# Design review: an antibody Fv against a Pasteurellaceae ANR family transcriptional regulator

Target sequence: MNDELAAISASYAQHNRYQHYAEKAVEAERKGNYKEAQDHWEVAKLSAKKTANRDWAEQRAEFCKRMHNKPF

Starting Fv: VH: QVQLVQSGAEVKKPGASVKVSCKASGYNFTRSLINWVRQAPGQGLEWMGEIITFSDFAYYDEKFQGRVTMTRDTSISTAYMELSRLRSDDTAVYYCARVLLKDSFTLDYWGQGTTVTVSS VL: DIQMTQSPSFLSASVGDRVTITCRASQSVDIYLAWYQQKPEKAPKRLIYKASNLQSGVPSRFSGSGSGTEFTLTISSLQPEDFATYYCQQDGGDSLTFGQGTKLEIK

Predicted starting complex, target first:
Amino acid sequence: MNDELAAISASYAQHNRYQHYAEKAVEAERKGNYKEAQDHWEVAKLSAKKTANRDWAEQRAEFCKRMHNKPF
Amino acid sequence: QVQLVQSGAEVKKPGASVKVSCKASGYNFTRSLINWVRQAPGQGLEWMGEIITFSDFAYYDEKFQGRVTMTRDTSISTAYMELSRLRSDDTAVYYCARVLLKDSFTLDYWGQGTTVTVSS
Amino acid sequence: DIQMTQSPSFLSASVGDRVTITCRASQSVDIYLAWYQQKPEKAPKRLIYKASNLQSGVPSRFSGSGSGTEFTLTISSLQPEDFATYYCQQDGGDSLTFGQGTKLEIK
């Protein structure tokens, strides 16, 4: 029976705001739109419930900020 | 100074849609989110969702998914909330409010509110 | 999602009194809690953000404290213009949820 998977899915749905914004940030990174990516990672950071996600989003936002500020 | 000015009061029949506007001034509109919150007569505050102003990307409270659409037009610094298939319990004051990316997901400045009345 | 419970729901107090309103979260919201004041027929006004930071232009008689699951708003010396309904709001979860409100009446 997949009751444990259903419970995990329901618990994961409670965190979908972070995933919602993080996926948008990742999409922007892939396209090289680092300012857009930075901005979405900042929103994802604010919506993160888990410390690991918040730290990850912060690190990605800083990475995207540095990439955007590159002179070339 | 920061200001959010909303469109005027609306009277609607059940089954119709309403679109409320929220024009921002006094700050860089694209460095924020706009949230929509409603308040039924004599009731508390109910969060409806948010729109990212620098991209046309919204996140809705589950209660309103399928009936609400949030958009924005950056050329006129205006956010919009459209609620469809209205029913009498959608009668409320609808507020727009600003979230700055640097602070938190809290609402530092609010529009004046738009009264929407849904009646037969 | 995260439920916010305020107490008391209704409070009557005199000018000059110290008033404390509490807000409890069903799970930790860290410091991600705000307080709002709403006067009749007016939009809410943010008083406090991130538990204890006073919004610019808000009188210093207002203060906030707490973290995790329990938070307080304190008015150190109640003034006649403080008649309003007060709401807490968490922003640590997937939905932004408000407490049910505390209506403060001035005698």

All structures and binding outcomes here were computed by a model, and none was measured.

## Heavy-chain aromatics and the edge of CDR-L3

As a result of H:Ala58Leu/H:Tyr59Thr/H:Phe105Gly, predicted affinity fell below that of the starting baseline. (H: and L: mark the binder's sequentially numbered heavy and light chains; unprefixed residues are the target's.) H:Tyr59 had rested against Asn16, Arg17 and His20, and H:Phe105 against Arg17, Val43, Leu46 and Ser47, while the H:Ala58 backbone hydrogen-bonded to His20. Losing both rings plausibly mattered, but the candidate could not be reliably placed.

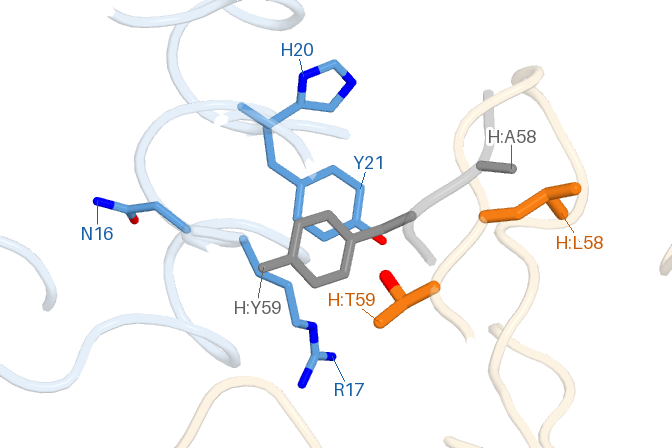
H:Tyr59Thr/H:Ala58Leu near Asn16, Arg17, His20 and Tyr21, with old side chains gray, new ones orange and target residues blue. Here and below, any dashes link polar atoms that lie close in one sampled model; the discussion ignores those that don't recur across predictions.

The L:Gly92Trp candidate's modelled binding was judged about equal to the baseline's. Tryptophan lay against Lys49, which glycine had only grazed, but the added contact brought no clear benefit and glycine stayed.

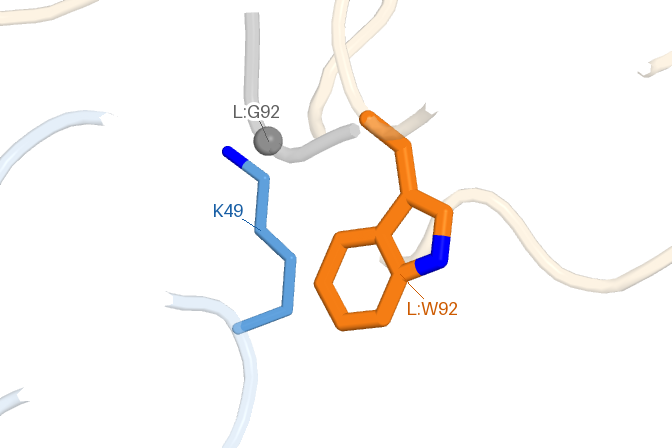
L:Gly92Trp beside Lys49.

After H:Phe57Thr, the binder was predicted to bind tighter. Threonine kept the ring's contacts with His20, Tyr21 and Lys24 and added packing and a hydrogen bond to His40. A small hydroxyl-bearing side chain apparently suited this polar patch, and the candidate became the baseline.

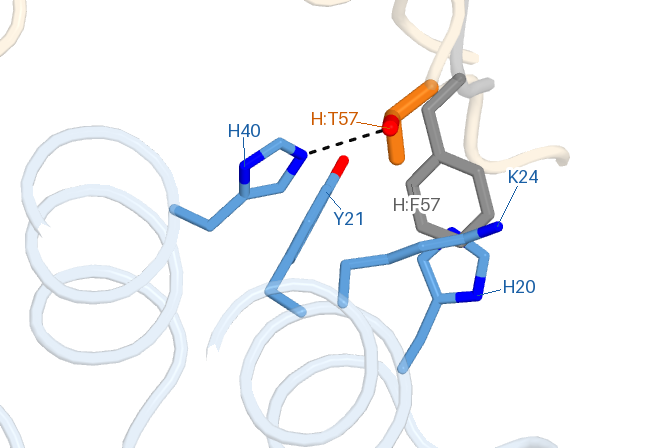
H:Phe57Thr among His20, Tyr21, Lys24 and His40.

## CDR-L3 between Arg17 and Lys49

Introducing H:Lys102Trp/L:Asp91Phe/L:Gly92Tyr gave a decline in predicted binding. All three positions had been peripheral. H:Trp102 reached Glu42 and L:Tyr92 met Lys49, while L:Phe91 only brushed Arg17. H:Phe105 lost Val43 and Ser47, which may have outweighed those gains.

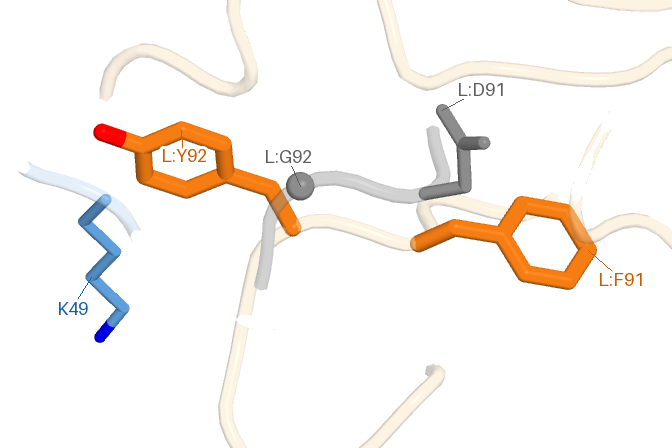
L:Gly92Tyr/L:Asp91Phe with Lys49.

L:Gly93Trp lowered computed affinity. A hydrogen bond from the glycine backbone to Arg17 gave way to packing against Lys49, and L:Leu96 also lost Arg17. Contact with Lys49 seemed a poor substitute for holding the arginine.

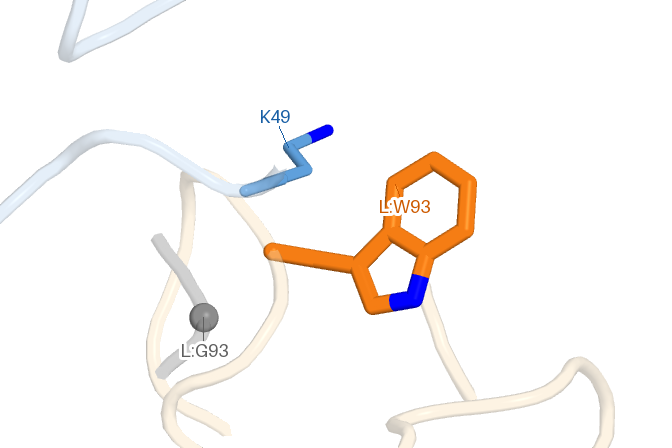
L:Gly93Trp beside Lys49.

When L:Asp94Gln was assessed, it underperformed the baseline in prediction. Aspartate had contacted Asn16 and Arg17 and hydrogen-bonded to the Arg17 backbone, whereas glutamine merely skimmed Gln14 through Arg17. A short carboxylate probably fitted better, and a new salt bridge from H:Arg31 to Asp39 did not compensate.

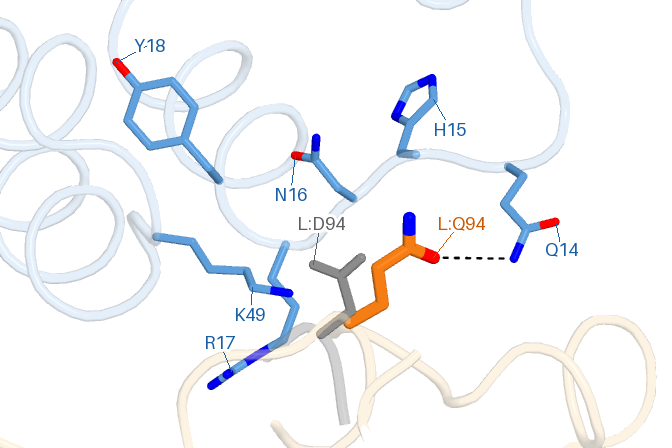
L:Asp94Gln with Gln14 through Tyr18 and Lys49.

## The heavy chain along the Lys35–Ser47 helix

With H:Ile52Leu/H:Phe54Leu/H:Phe105Leu, predicted affinity increased. H:Leu52 added Asp39 and His40 to isoleucine's contacts with Tyr21 and Val43. H:Leu54 traded Asp39 for Lys35 and Glu36, and H:Leu105 kept Val43 and Leu46 but released Arg17 and Ser47. Nearby, H:Arg31 gained Lys35, H:Ser55 gained Glu36 and H:Leu101 gained Glu42. The leucines may have let the loops settle along the helix, though none could be credited alone. All three entered the baseline.

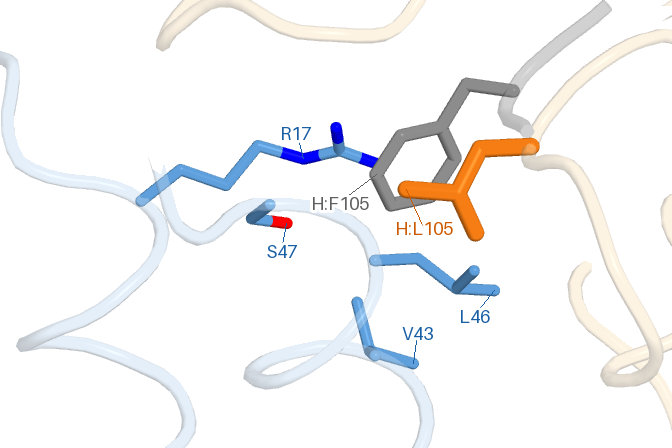
H:Phe105Leu with Arg17, Val43, Leu46 and Ser47.

The H:Leu52Ala/L:Gly92Tyr/L:Leu96Tyr candidate's modelled binding was judged far worse than the baseline's. Alanine held none of leucine's contacts, and H:Arg31, H:Leu101 and H:Leu105 each lost a helix contact. L:Tyr92 met Lys49 and L:Tyr96 added a hydrogen bond to Arg17, but neither seemed to offset the missing hydrophobic bulk.

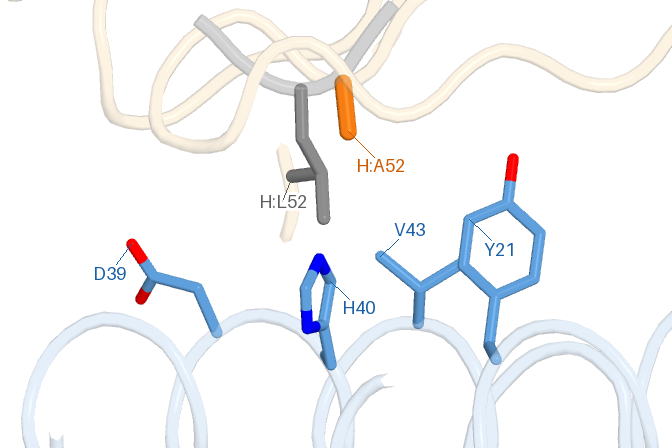
H:Leu52Ala with Tyr21, Asp39, His40 and Val43.

After H:Leu52Ser/H:Thr57Phe/H:Val99Thr, the binder was expected to bind far more loosely. Serine reduced leucine's broad packing to a graze of His40, and H:Phe57 lost Tyr21 and His40, including the hydrogen bond. H:Thr99 brushed Leu46, where valine had made no stable contact. Weakening two partners of His40 together was a likely cause.

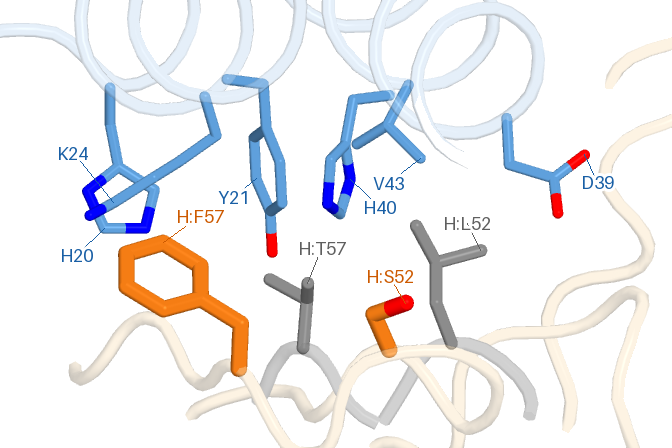
H:Thr57Phe/H:Leu52Ser with His20, Tyr21, Lys24, Asp39, His40 and Val43.

## H:Tyr59 and the Arg17–Tyr21 surface

Introducing H:Arg31Phe/H:Tyr59Val/H:Leu105Lys brought a steep decline in predicted binding. The original residues had covered, respectively, Lys35, the Arg17–Tyr21 surface, and Val43 with Leu46. No dependable complex emerged, so blaming the lost ring or a charge facing hydrophobic residues remained conjecture.

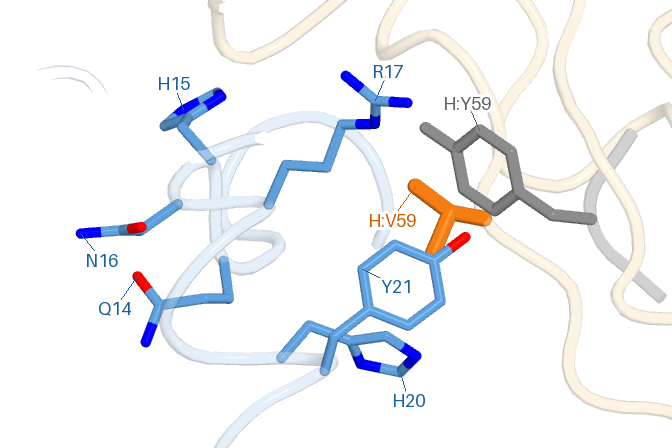
H:Tyr59Val with Gln14 through Arg17, His20 and Tyr21.

H:Tyr59Glu/H:Ser104Leu/L:Asp94Tyr sharply lowered computed affinity. It removed the ring lying on Arg17, His20 and Tyr21, along with the aspartate that bonded to the Arg17 backbone and paired with Lys49. H:Ser104 had scarcely reached Leu46. As with the other candidates lacking H:Tyr59, placement was uncertain, and accompanying mutations obscured the cause.

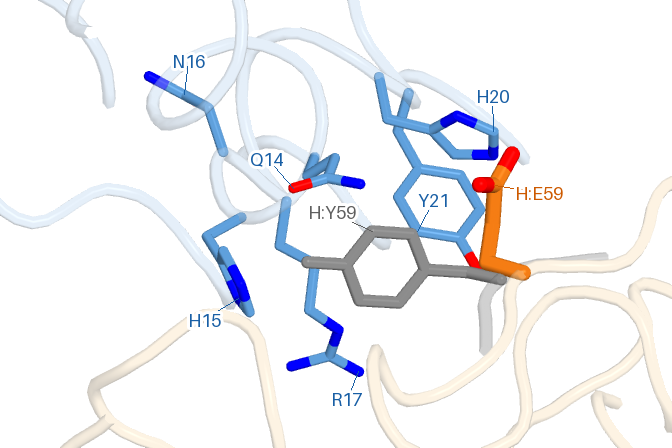
H:Tyr59Glu laid onto the earlier design's pose, with Gln14 through Arg17, His20 and Tyr21.

## CDR-L3 and CDR-H3

Assessed alone, L:Gly92Tyr performed about like the baseline in prediction. Where glycine had grazed Ser47 and Lys49, tyrosine lay against Lys49 and bonded to it through its own backbone. H:Tyr59 gained a hydrogen bond to the His15 backbone, while H:Leu105 lost Val43. These changes may have cancelled, and the baseline stood.

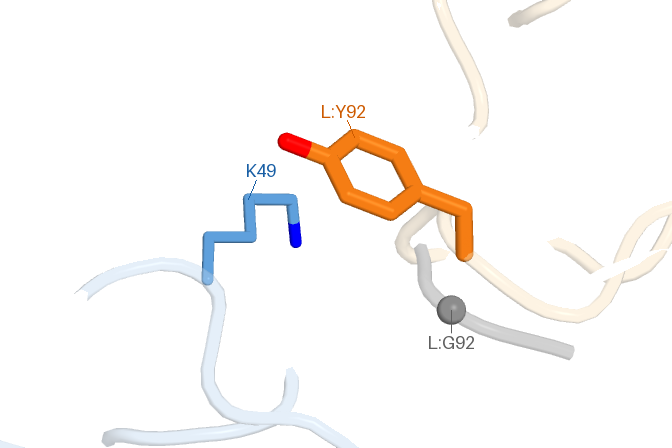
L:Gly92Tyr beside Lys49.

As a result of H:Leu100Pro/L:Gly92Tyr/L:Leu96Lys, predicted affinity increased. L:Tyr92 and H:Tyr59 made the same new contacts as before. L:Lys96 kept leucine's packing against Arg17 despite their like charges, and neither leucine nor proline at H:100 held the target. H:Arg31 gained Gln38 and Asp39, while H:Leu101 and H:Leu105 lost Val43 and L:Asp94 lost its Lys49 salt bridge.

Since tyrosine alone had been neutral, the gain presumably needed at least one of the other mutations. Proline may have shaped CDR-H3, but the contacts gave no clear explanation. All three were carried forward.

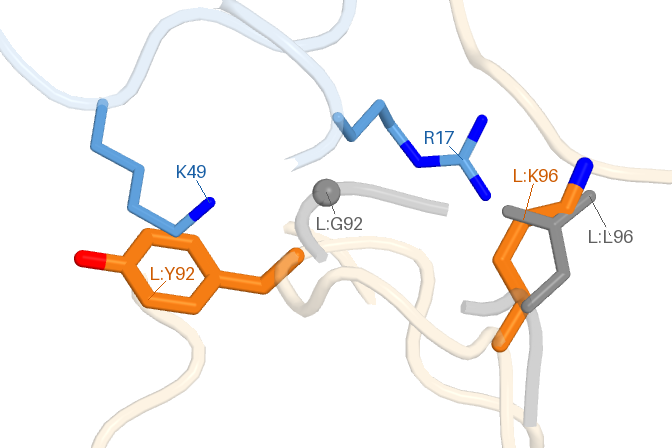
L:Gly92Tyr/L:Leu96Lys with Arg17 and Lys49.

The H:Leu101Asn candidate's modelled binding was judged worse than the new baseline's. Leucine had leaned on Asp39, whereas asparagine found no lasting partner, and H:Arg31 lost contacts with Lys35, Gln38 and Asp39. Although H:Lys102 gained Glu42 and L:Asp94 regained Lys49, nonpolar packing here seemed more useful for seating the heavy chain.

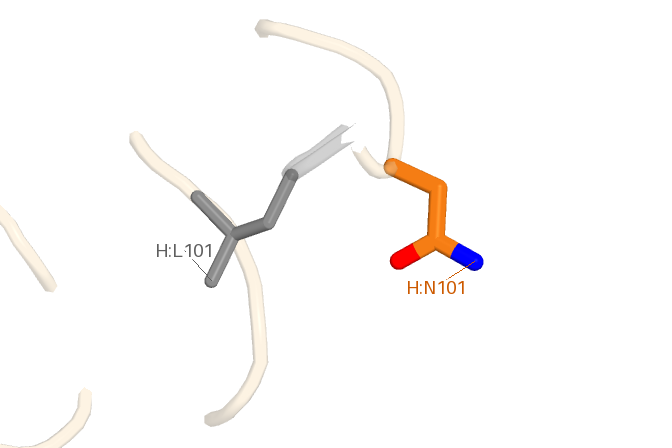
H:Leu101Asn, with the old binder laid onto the new pose and no target residue close enough to draw.

After H:Leu54Phe/H:Leu105Asp/L:Gly93Ile, the binder was predicted to bind far more loosely. H:Phe54 left Lys35 and Glu36 for Asp39, His40 and Val43, and H:Arg31 again lost helix contacts. L:Ile93 reached Gln14, whereas glycine had skimmed Arg17 and Lys49. H:Asp105 kept Leu46, lost Ser47 and formed salt bridges with Arg17 and Lys49, which perhaps could not repay the cost of stripping water from a carboxylate.

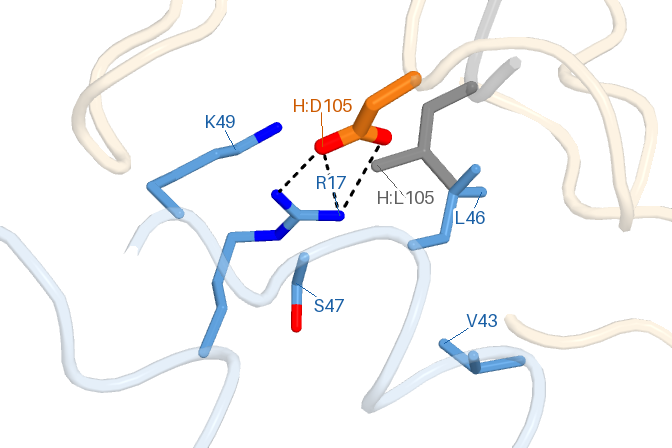
H:Leu105Asp with Arg17, Val43, Leu46, Ser47 and Lys49.

## CDR-H2 at His40

When the reversion H:Thr57Phe was assessed, predicted binding fell far below the baseline's. The ring still touched His20, Tyr21 and His40 and added Lys24, but the His40 hydrogen bond disappeared. So did the bonds from the H:Ala58 backbone to His20 and from H:Tyr59 to the His15 backbone. Threonine thus appeared both to supply a bond and to leave its neighbors room for theirs.

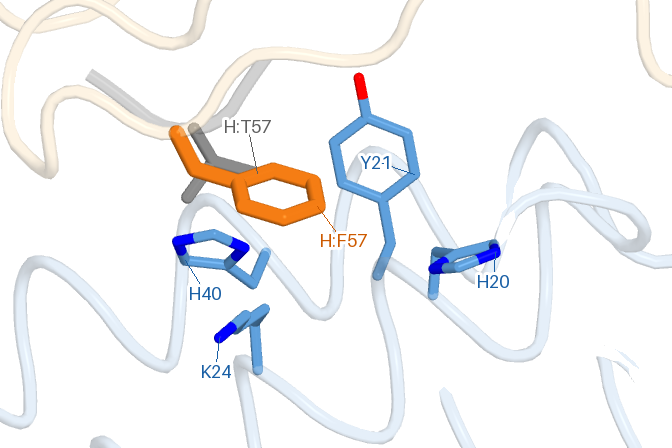
H:Thr57Phe among His20, Tyr21, Lys24 and His40.

## The whole interface

The best design carried H:Ile52Leu/H:Phe54Leu/H:Phe57Thr/H:Leu100Pro/H:Phe105Leu/L:Gly92Tyr/L:Leu96Lys. It was predicted to bind far better than the start, with a confidently modelled interface.

Final Fv: VH: QVQLVQSGAEVKKPGASVKVSCKASGYNFTRSLINWVRQAPGQGLEWMGEILTLSDTAYYDEKFQGRVTMTRDTSISTAYMELSRLRSDDTAVYYCARVPLKDSLTLDYWGQGTTVTVSS VL: DIQMTQSPSFLSASVGDRVTITCRASQSVDIYLAWYQQKPEKAPKRLIYKASNLQSGVPSRFSGSGSGTEFTLTISSLQPEDFATYYCQQDYGDSKTFGQGTKLEIK

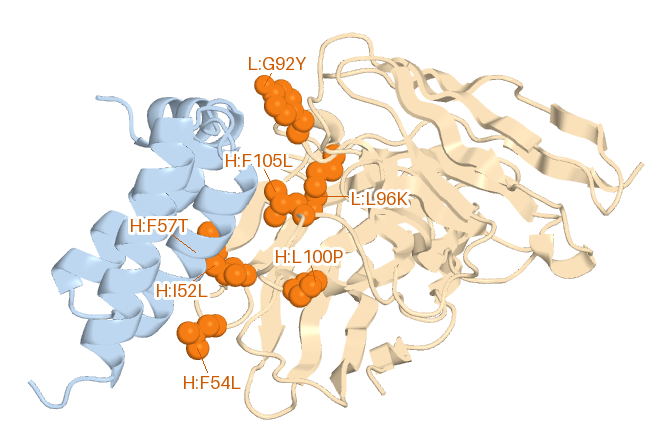
The final complex, with the target pale blue, the binder pale orange and mutated side chains as orange spheres.

The predictions favored an interface carried largely by CDR-H2. The clearest preference, isolated in both directions, was small, hydrogen-bonding threonine over phenylalanine at H:57, facing His40. Along the Lys35–Ser47 helix they favored medium aliphatic side chains, with leucine at H:52, H:54, H:101 and H:105, though only H:101 was tested alone. Around Arg17 they favored glycine at L:93, aspartate at L:94 and, less directly, tyrosine at H:59. H:Glu50 paired with Arg17 and H:Leu33 covered Val43 in both the starting and final designs, but neither was varied.

The changes to avoid, by these predictions, were bulk at H:57 or L:93, asparagine at H:101 and loss of the L:94 carboxylate. Shrinking H:52, replacing H:Tyr59 and charging H:105 were also disfavored, though only seen in combinations. An aromatic ring at L:92 against Lys49 brought no predicted gain by itself.